Mutating a nanobody against an HpcH/HpaI aldolase/citrate lyase domain-containing protein

The starting design is a 119-residue nanobody (VHH) that lies across helices and loops of its target, an HpcH/HpaI aldolase/citrate lyase domain-containing protein from Pseudomonadota. It uses both its framework and its three complementarity-determining regions (CDRs). All structures and binding outcomes here are computed, and none has been measured.

Target sequence: MAQMLKARMRAGENLVGCFIMLPSPALVEMAGYAGFDFVILDTEHGAATSETLEHQLRAADASGISALVRTSSMNPGEILRVLDAGATGIVVPHVRTPADAEAIASAAHYPPYGCRGIATTSRAGRHGFISVAEHLSRAHDSTIVLPQIEDADALPYVSAIAGTAGVDGIFIGPADLSISLGHPGNHSDPQVLAAIEKAAQEACAAGSIVSTFASSSNEANAFFRRGIKMVMFSTTSLFTATLRDTVSGLLK

Starting nanobody: EVQLLESGGGLVQPGGSLRLSCAASGRTSNILRMAWFRQAPGKERELVSEINIRGRINYADSVKGRFTISRDNSKNTLYLQMNSLKPEDTAVYYCNAMSFEDGWLKTYWGQGTLVTVSS

Numbering runs sequentially along each chain and follows no antibody scheme. The target's Arg10 forms a salt bridge with the binder's Glu50 and rests against its Phe37, Leu47 and Met98. Binder residues Arg33 and Asn96 hydrogen-bond to the backbone of target Arg10 and Ala11, respectively. The binder's Leu32, Phe100, Trp104 and Leu105 cover the helical target surface from Glu197 to Ala205, while its Tyr59, Asp61 and Lys64 make hydrogen bonds with a patch comprising target Tyr113, Ser137, His140 and Asp141.

Each round mutates the template, meaning the best design so far. All mutations are in the binder.

1. Does changing Met98 to Phe, Phe100 to Ile and Asp102 to Gly make the nanobody a weaker binder? No, it is predicted to bind more strongly. All three positions lie in CDR3. Met98 touches target Arg10 and Ile209, and Phe98 keeps these while extending to Ala11 and Gly12, suggesting that a broad ring covers this surface more fully. Ile100 meets target Cys204 and Ala205 just as Phe100 does. Asp102 has no lasting contact, and Gly102 only grazes target Gln201. This round alone cannot divide the credit, and all three mutations enter the template.

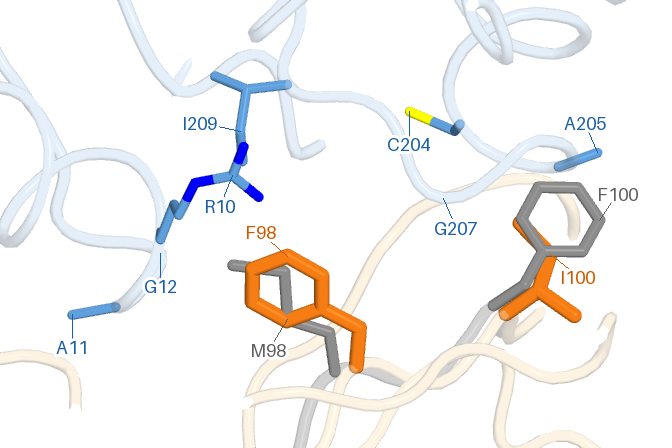
Met98 to Phe and Phe100 to Ile near target Arg10, Ala11, Gly12, Cys204, Ala205 and Ile209, with old side chains gray, new ones orange and target residues blue. Here and below, any dashes link polar atoms that lie close in one sampled model; only those that persist from model to model count as bonds in the text.

2. Should Leu32 to Pro be kept for affinity maturation? Yes, it is predicted to boost binding. Either residue at this CDR1 position sits against target Ala205 and Gly207, where a helix gives way to a loop. Elsewhere, binder Phe98 now reaches target Gly207, and binder Phe37 leaves target Arg10. These small shifts do not clearly explain the gain, though proline restricts the backbone and may steady CDR1 in a useful shape. Pro32 joins the template.

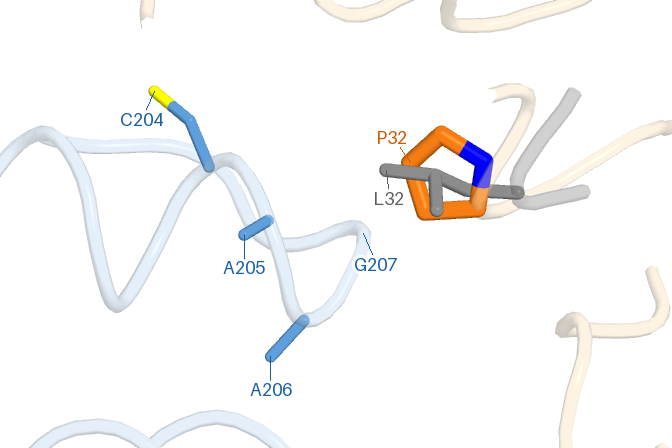
Leu32 to Pro beside target Cys204, Ala205, Ala206 and Gly207.

3. Does the Phe98 to Ser variant lose or gain affinity relative to the template? It loses a great deal of predicted affinity. The Phe98 ring spans target Arg10, Ala11, Gly12, Gly207 and Ile209, linking segments far apart in sequence. With serine, the nanobody cannot be placed reliably on the target. A small polar side chain probably leaves this largely nonpolar patch uncovered. The template keeps Phe98.

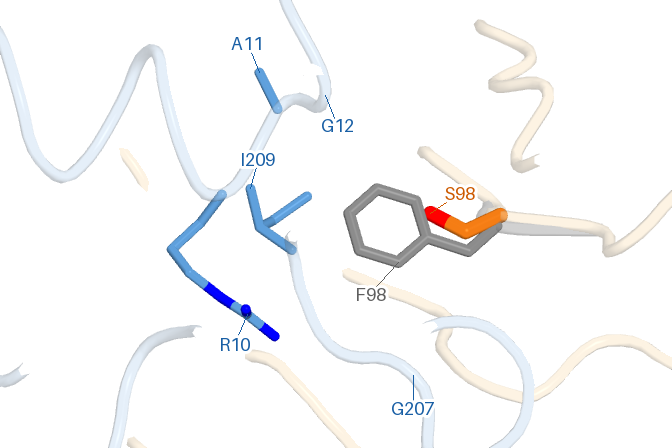
Phe98 to Ser, laid onto the template's pose, with target Arg10, Ala11, Gly12, Gly207 and Ile209.

4. Would a variant with Tyr59 to Asp, Ile100 to Thr and Leu105 to Lys outcompete the template for the target? No, it is expected to lose by a wide margin. In the template, Tyr59 of CDR2 makes a backbone hydrogen bond to target His140, Ile100 covers target Cys204 and Ala205, and Leu105 also leans on Cys204. The variant has no dependable pose. Polar and charged groups may suit the surface around Cys204 poorly, but no single mutation can be blamed. None is kept.

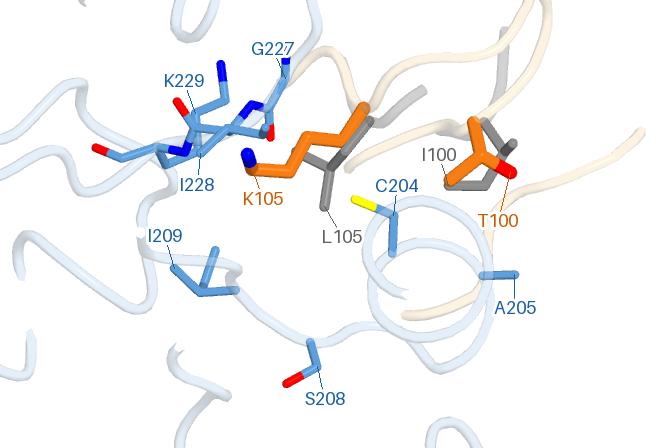
Leu105 to Lys and Ile100 to Thr, laid onto the template's pose, near target Cys204, Ala205, Ile209 and Lys229.

5. Does Thr107 to Arg weaken the binder? Yes, modelled binding is far weaker. Thr107 in CDR3 fits against target Gly12, whereas the arginine variant finds no convincing placement. A long, positive side chain may be too bulky here, or may be repelled by the target's nearby Arg10 and Lys229. Thr107 stays.

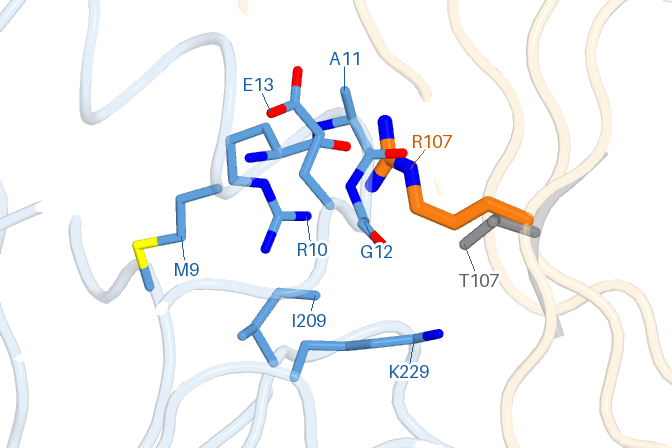
Thr107 to Arg, laid onto the template's pose, near target Arg10, Gly12, Glu13 and Lys229.

6. Should Phe98 to Ile, Ile100 to Val and Gly103 to Thr go forward together? No, they are predicted to undermine binding severely. The variant's position on the target is uncertain, so only the old contacts offer clues. It gives up the ring between target Arg10 and Ile209, shortens the side chain over target Cys204 and Ala205, and replaces a flexible CDR3 glycine that skims target Gln201. Any of these could contribute, and the template is unchanged.

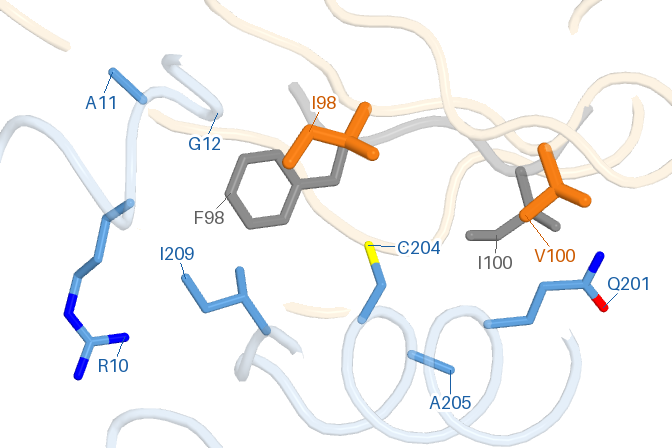
Phe98 to Ile and Ile100 to Val with target Arg10, Ala11, Gly12, Gln201, Cys204, Ala205 and Ile209.

7. Is affinity lost or gained with Phe98 to Ile alone? Computed affinity falls sharply. The nanobody shifts, and Ile98 meets target Cys204 in place of the patch around Arg10 and Ile209. Binder Asn52 gains a hydrogen bond to the backbone of target Ala205, but binder Pro32 trades target Gly207 for Cys204, and binder Arg56 leaves target Ala165. Being hydrophobic is apparently not enough, perhaps because a short, branched side chain cannot match the ring's reach. This mutation could by itself account for round 6, and it is dropped.

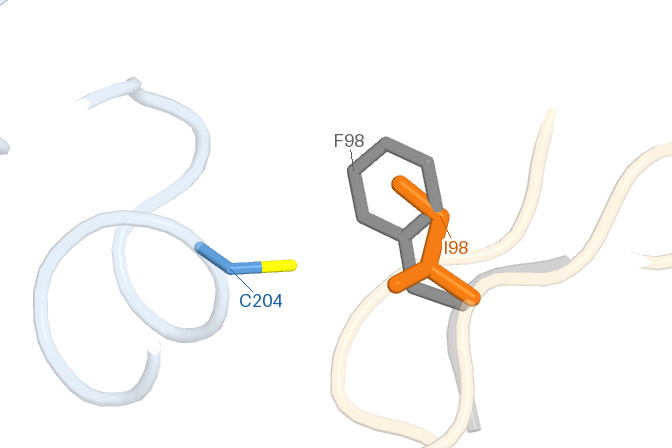
Phe98 to Ile beside target Cys204, with the template laid onto the variant's pose.

8. Would the Phe98 to Met variant beat the template to the target? No, it is predicted to fall far behind. Restoring the starting residue preserves the contact with target Ile209 but gives up Arg10, Ala11, Gly12 and Gly207. Binder Lys106 also loses its hydrogen bond to the backbone of target Arg225. New contacts from binder Arg54 to target Ser159 and binder Leu105 to target Lys229 apparently do not compensate. This isolated reversal suggests that Phe98 contributes to the gain in round 1, its rigid face covering what a slender, flexible chain cannot. Phe98 remains.

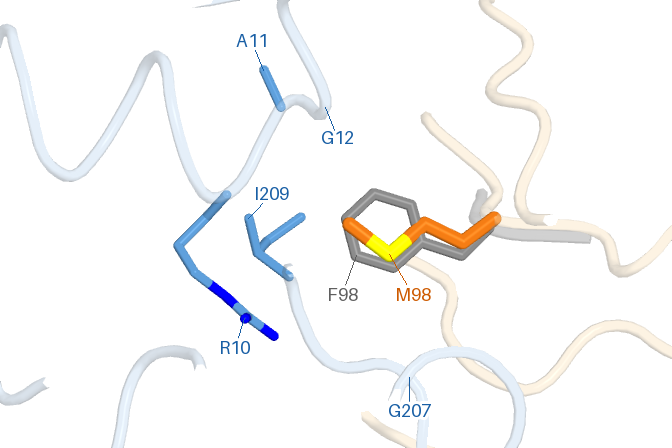
Phe98 to Met among target Arg10, Ala11, Gly12, Gly207 and Ile209.

9. Is the nanobody a weaker binder with Pro32 to Leu, Asn96 to Ile and Phe98 to Met? Yes, it is predicted to be much weaker. Leu32 holds target Ala205 but loses Gly207, and Met98 only brushes the surface that the ring covers. In CDR3, Ile96 touches target Ala11 without asparagine's hydrogen bond to that backbone. The bond between binder Tyr59 and target His140 also disappears. Since Met98 is very costly alone, the effect of Ile96 remains unclear. The template stands.

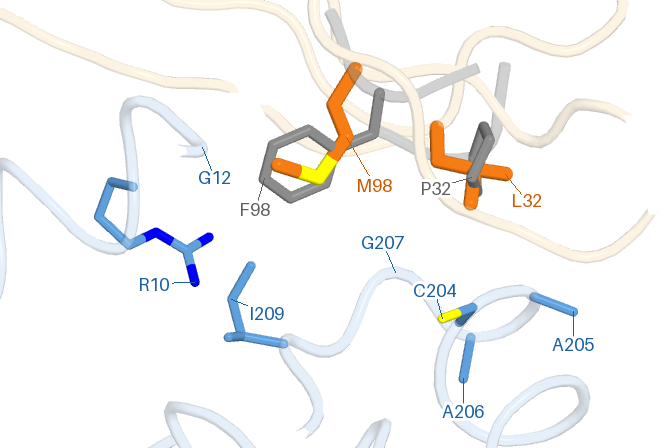
Phe98 to Met and Pro32 to Leu near target Arg10, Gly12, Ala205, Gly207 and Ile209.

10. Does Trp104 to His belong in affinity maturation? No, it greatly reduces modelled binding. Trp104 in CDR3 lies against target Glu197, Ala200, Gln201, Arg226 and Ile228. Histidine makes no persistent contact, the nanobody moves, and binder Lys106 loses its bond to the backbone of target Arg225. The large indole probably suits the nonpolar residues and the carbon stems of the polar ones, which a smaller, more polar ring cannot span. Trp104 is retained.

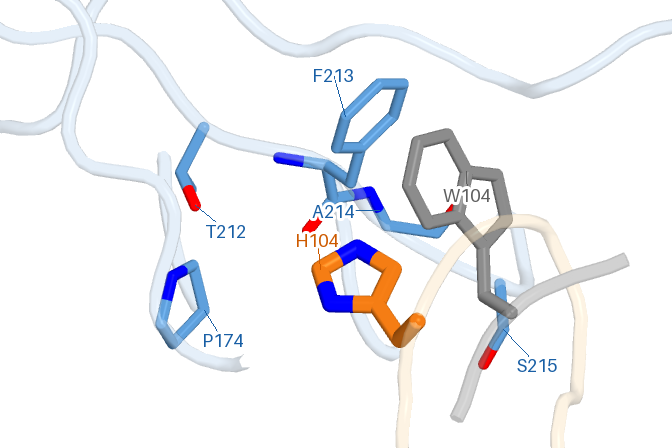
Trp104 to His, with the template laid onto the variant's pose, near target Pro174, Thr212, Phe213, Ala214 and Ser215.

11. Does Asn96 to His cost affinity or add it? Neither, as predicted affinity is about the same. Histidine preserves the hydrogen bond to the backbone of target Ala11 and also presses against that residue. Both side chains can donate a hydrogen bond, which may explain the tolerance. Binder Leu105 gains contact with target Lys229, while binder Phe98 and Thr107 slip off target Gly12. With no clear advantage, the template keeps Asn96.

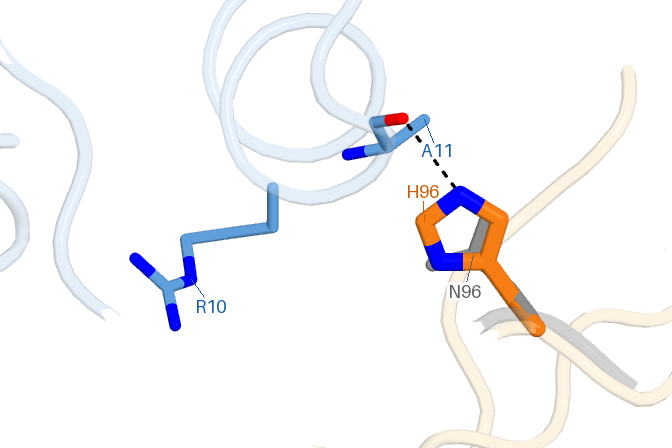
Asn96 to His beside target Arg10 and Ala11.

12. Would a variant with Arg33 to Asn, Glu50 to Ser and Trp104 to Tyr outcompete the template? No, it is expected to lose heavily, and no trustworthy pose emerges. In the template, Arg33 of CDR1 bonds to the backbone of target Arg10 despite their like charges, and Glu50 of CDR2 forms a salt bridge with the same arginine. Serine cannot supply that negative charge, and tyrosine offers less surface than tryptophan between target Ala200 and Ile228. Each change is a plausible cause, but their effects cannot be separated. None is adopted.

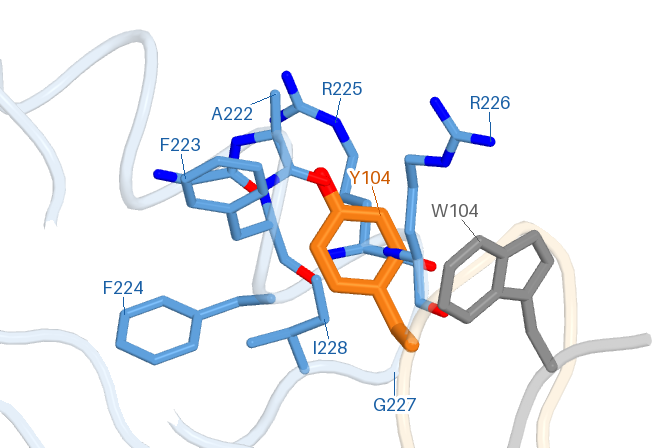
Trp104 to Tyr, laid onto the template's pose, near target Arg225, Arg226, Gly227 and Ile228.

13. Does Leu105 to Ile make for a weaker binder? No, just a roughly equivalent one in the prediction. Both isomers rest on target Cys204 from CDR3, suggesting that this spot accepts either branching pattern. Binder Thr107 again loses contact with target Gly12 at no evident cost, so losing that contact is unlikely to explain round 5. Leu105 stays in the template.

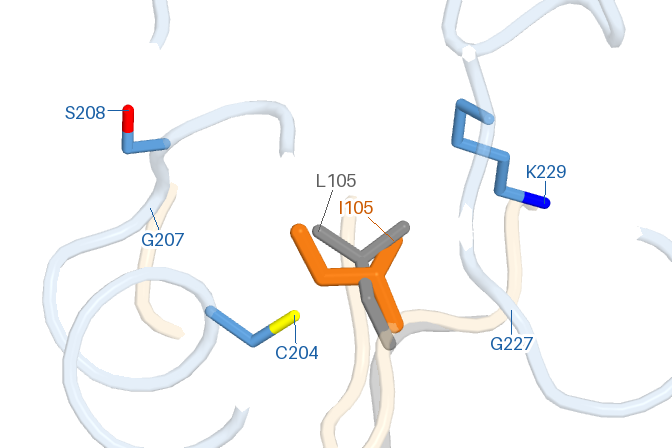
Leu105 to Ile near target Cys204, Gly207, Ser208, Gly227 and Lys229.

14. Should Phe98 to Leu, Gly103 to Ser and Leu105 to Tyr be carried forward? No, together they are predicted to weaken binding greatly. Tyr105 keeps target Cys204, reaches Gly227 and hydrogen-bonds to the backbone of Ser208. Ser103 grazes target Gln201, as glycine does, and also Arg226. Leu98, however, makes only faint contact with target Arg10, Ala11, Gly12 and Ile209. Binder Trp104 exchanges target Glu197 and Ala200 for Arg225, and binder Pro32 loses target Gly207. Blaming the missing ring would fit the other results at position 98, although Leu98 is not tested alone. The template is unchanged.

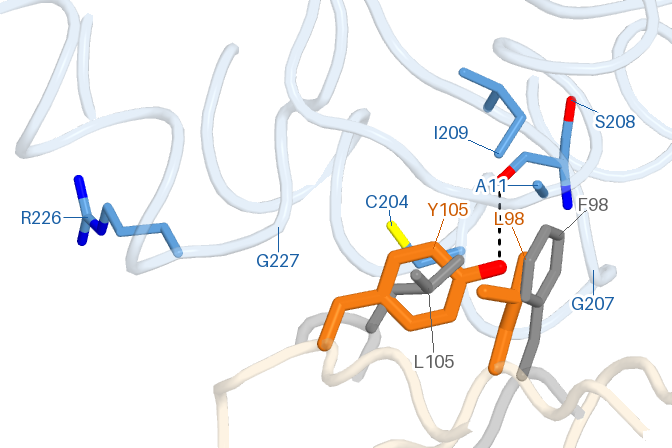
Leu105 to Tyr and Phe98 to Leu near target Ala11, Cys204, Ser208, Ile209 and Gly227.

The best design is the template from round 2, carrying Leu32 to Pro, Met98 to Phe, Phe100 to Ile and Asp102 to Gly. Its interface is modelled with confidence, and it is predicted to bind far better than the starting design.

Final nanobody: EVQLLESGGGLVQPGGSLRLSCAASGRTSNIPRMAWFRQAPGKERELVSEINIRGRINYADSVKGRFTISRDNSKNTLYLQMNSLKPEDTAVYYCNAFSIEGGWLKTYWGQGTLVTVSS

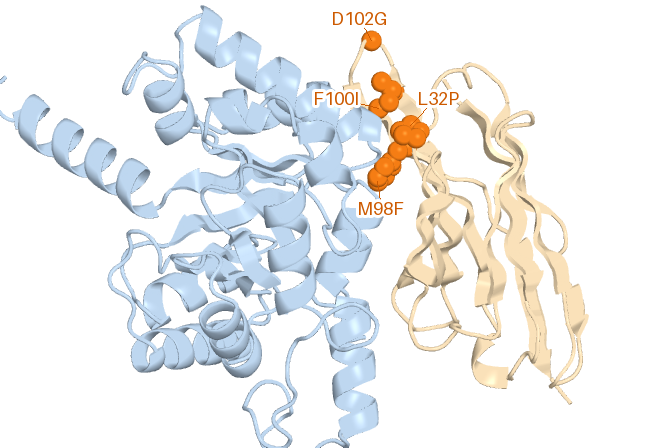
The whole final complex, with the target pale blue, the binder pale orange and side chains that differ from the start shown as orange spheres.

Against this target, the predictions favor a binder with two aromatic anchors in CDR3. Phe98 bridges the target's Arg10 to Gly12 segment and its Gly207 and Ile209, and Ser, Ile and Met are each poor substitutes. Trp104 covers the surface around target Ala200, Gln201, Arg226 and Ile228, where His falls far short. Proline is preferred to leucine at binder position 32. Nonpolar side chains at binder positions 100 and 105 appear to suit target Cys204, with Leu and Ile about equal at 105.

Around these anchors, the favored designs keep a hydrogen-bond donor, Asn or His, at binder position 96 for the backbone of target Ala11. They also keep binder Arg33 and Glu50 beside target Arg10, though neither is tested alone. The predictions argue against shrinking either anchor or placing arginine at binder position 107, and more tentatively against making the side chains over target Cys204 polar or charged.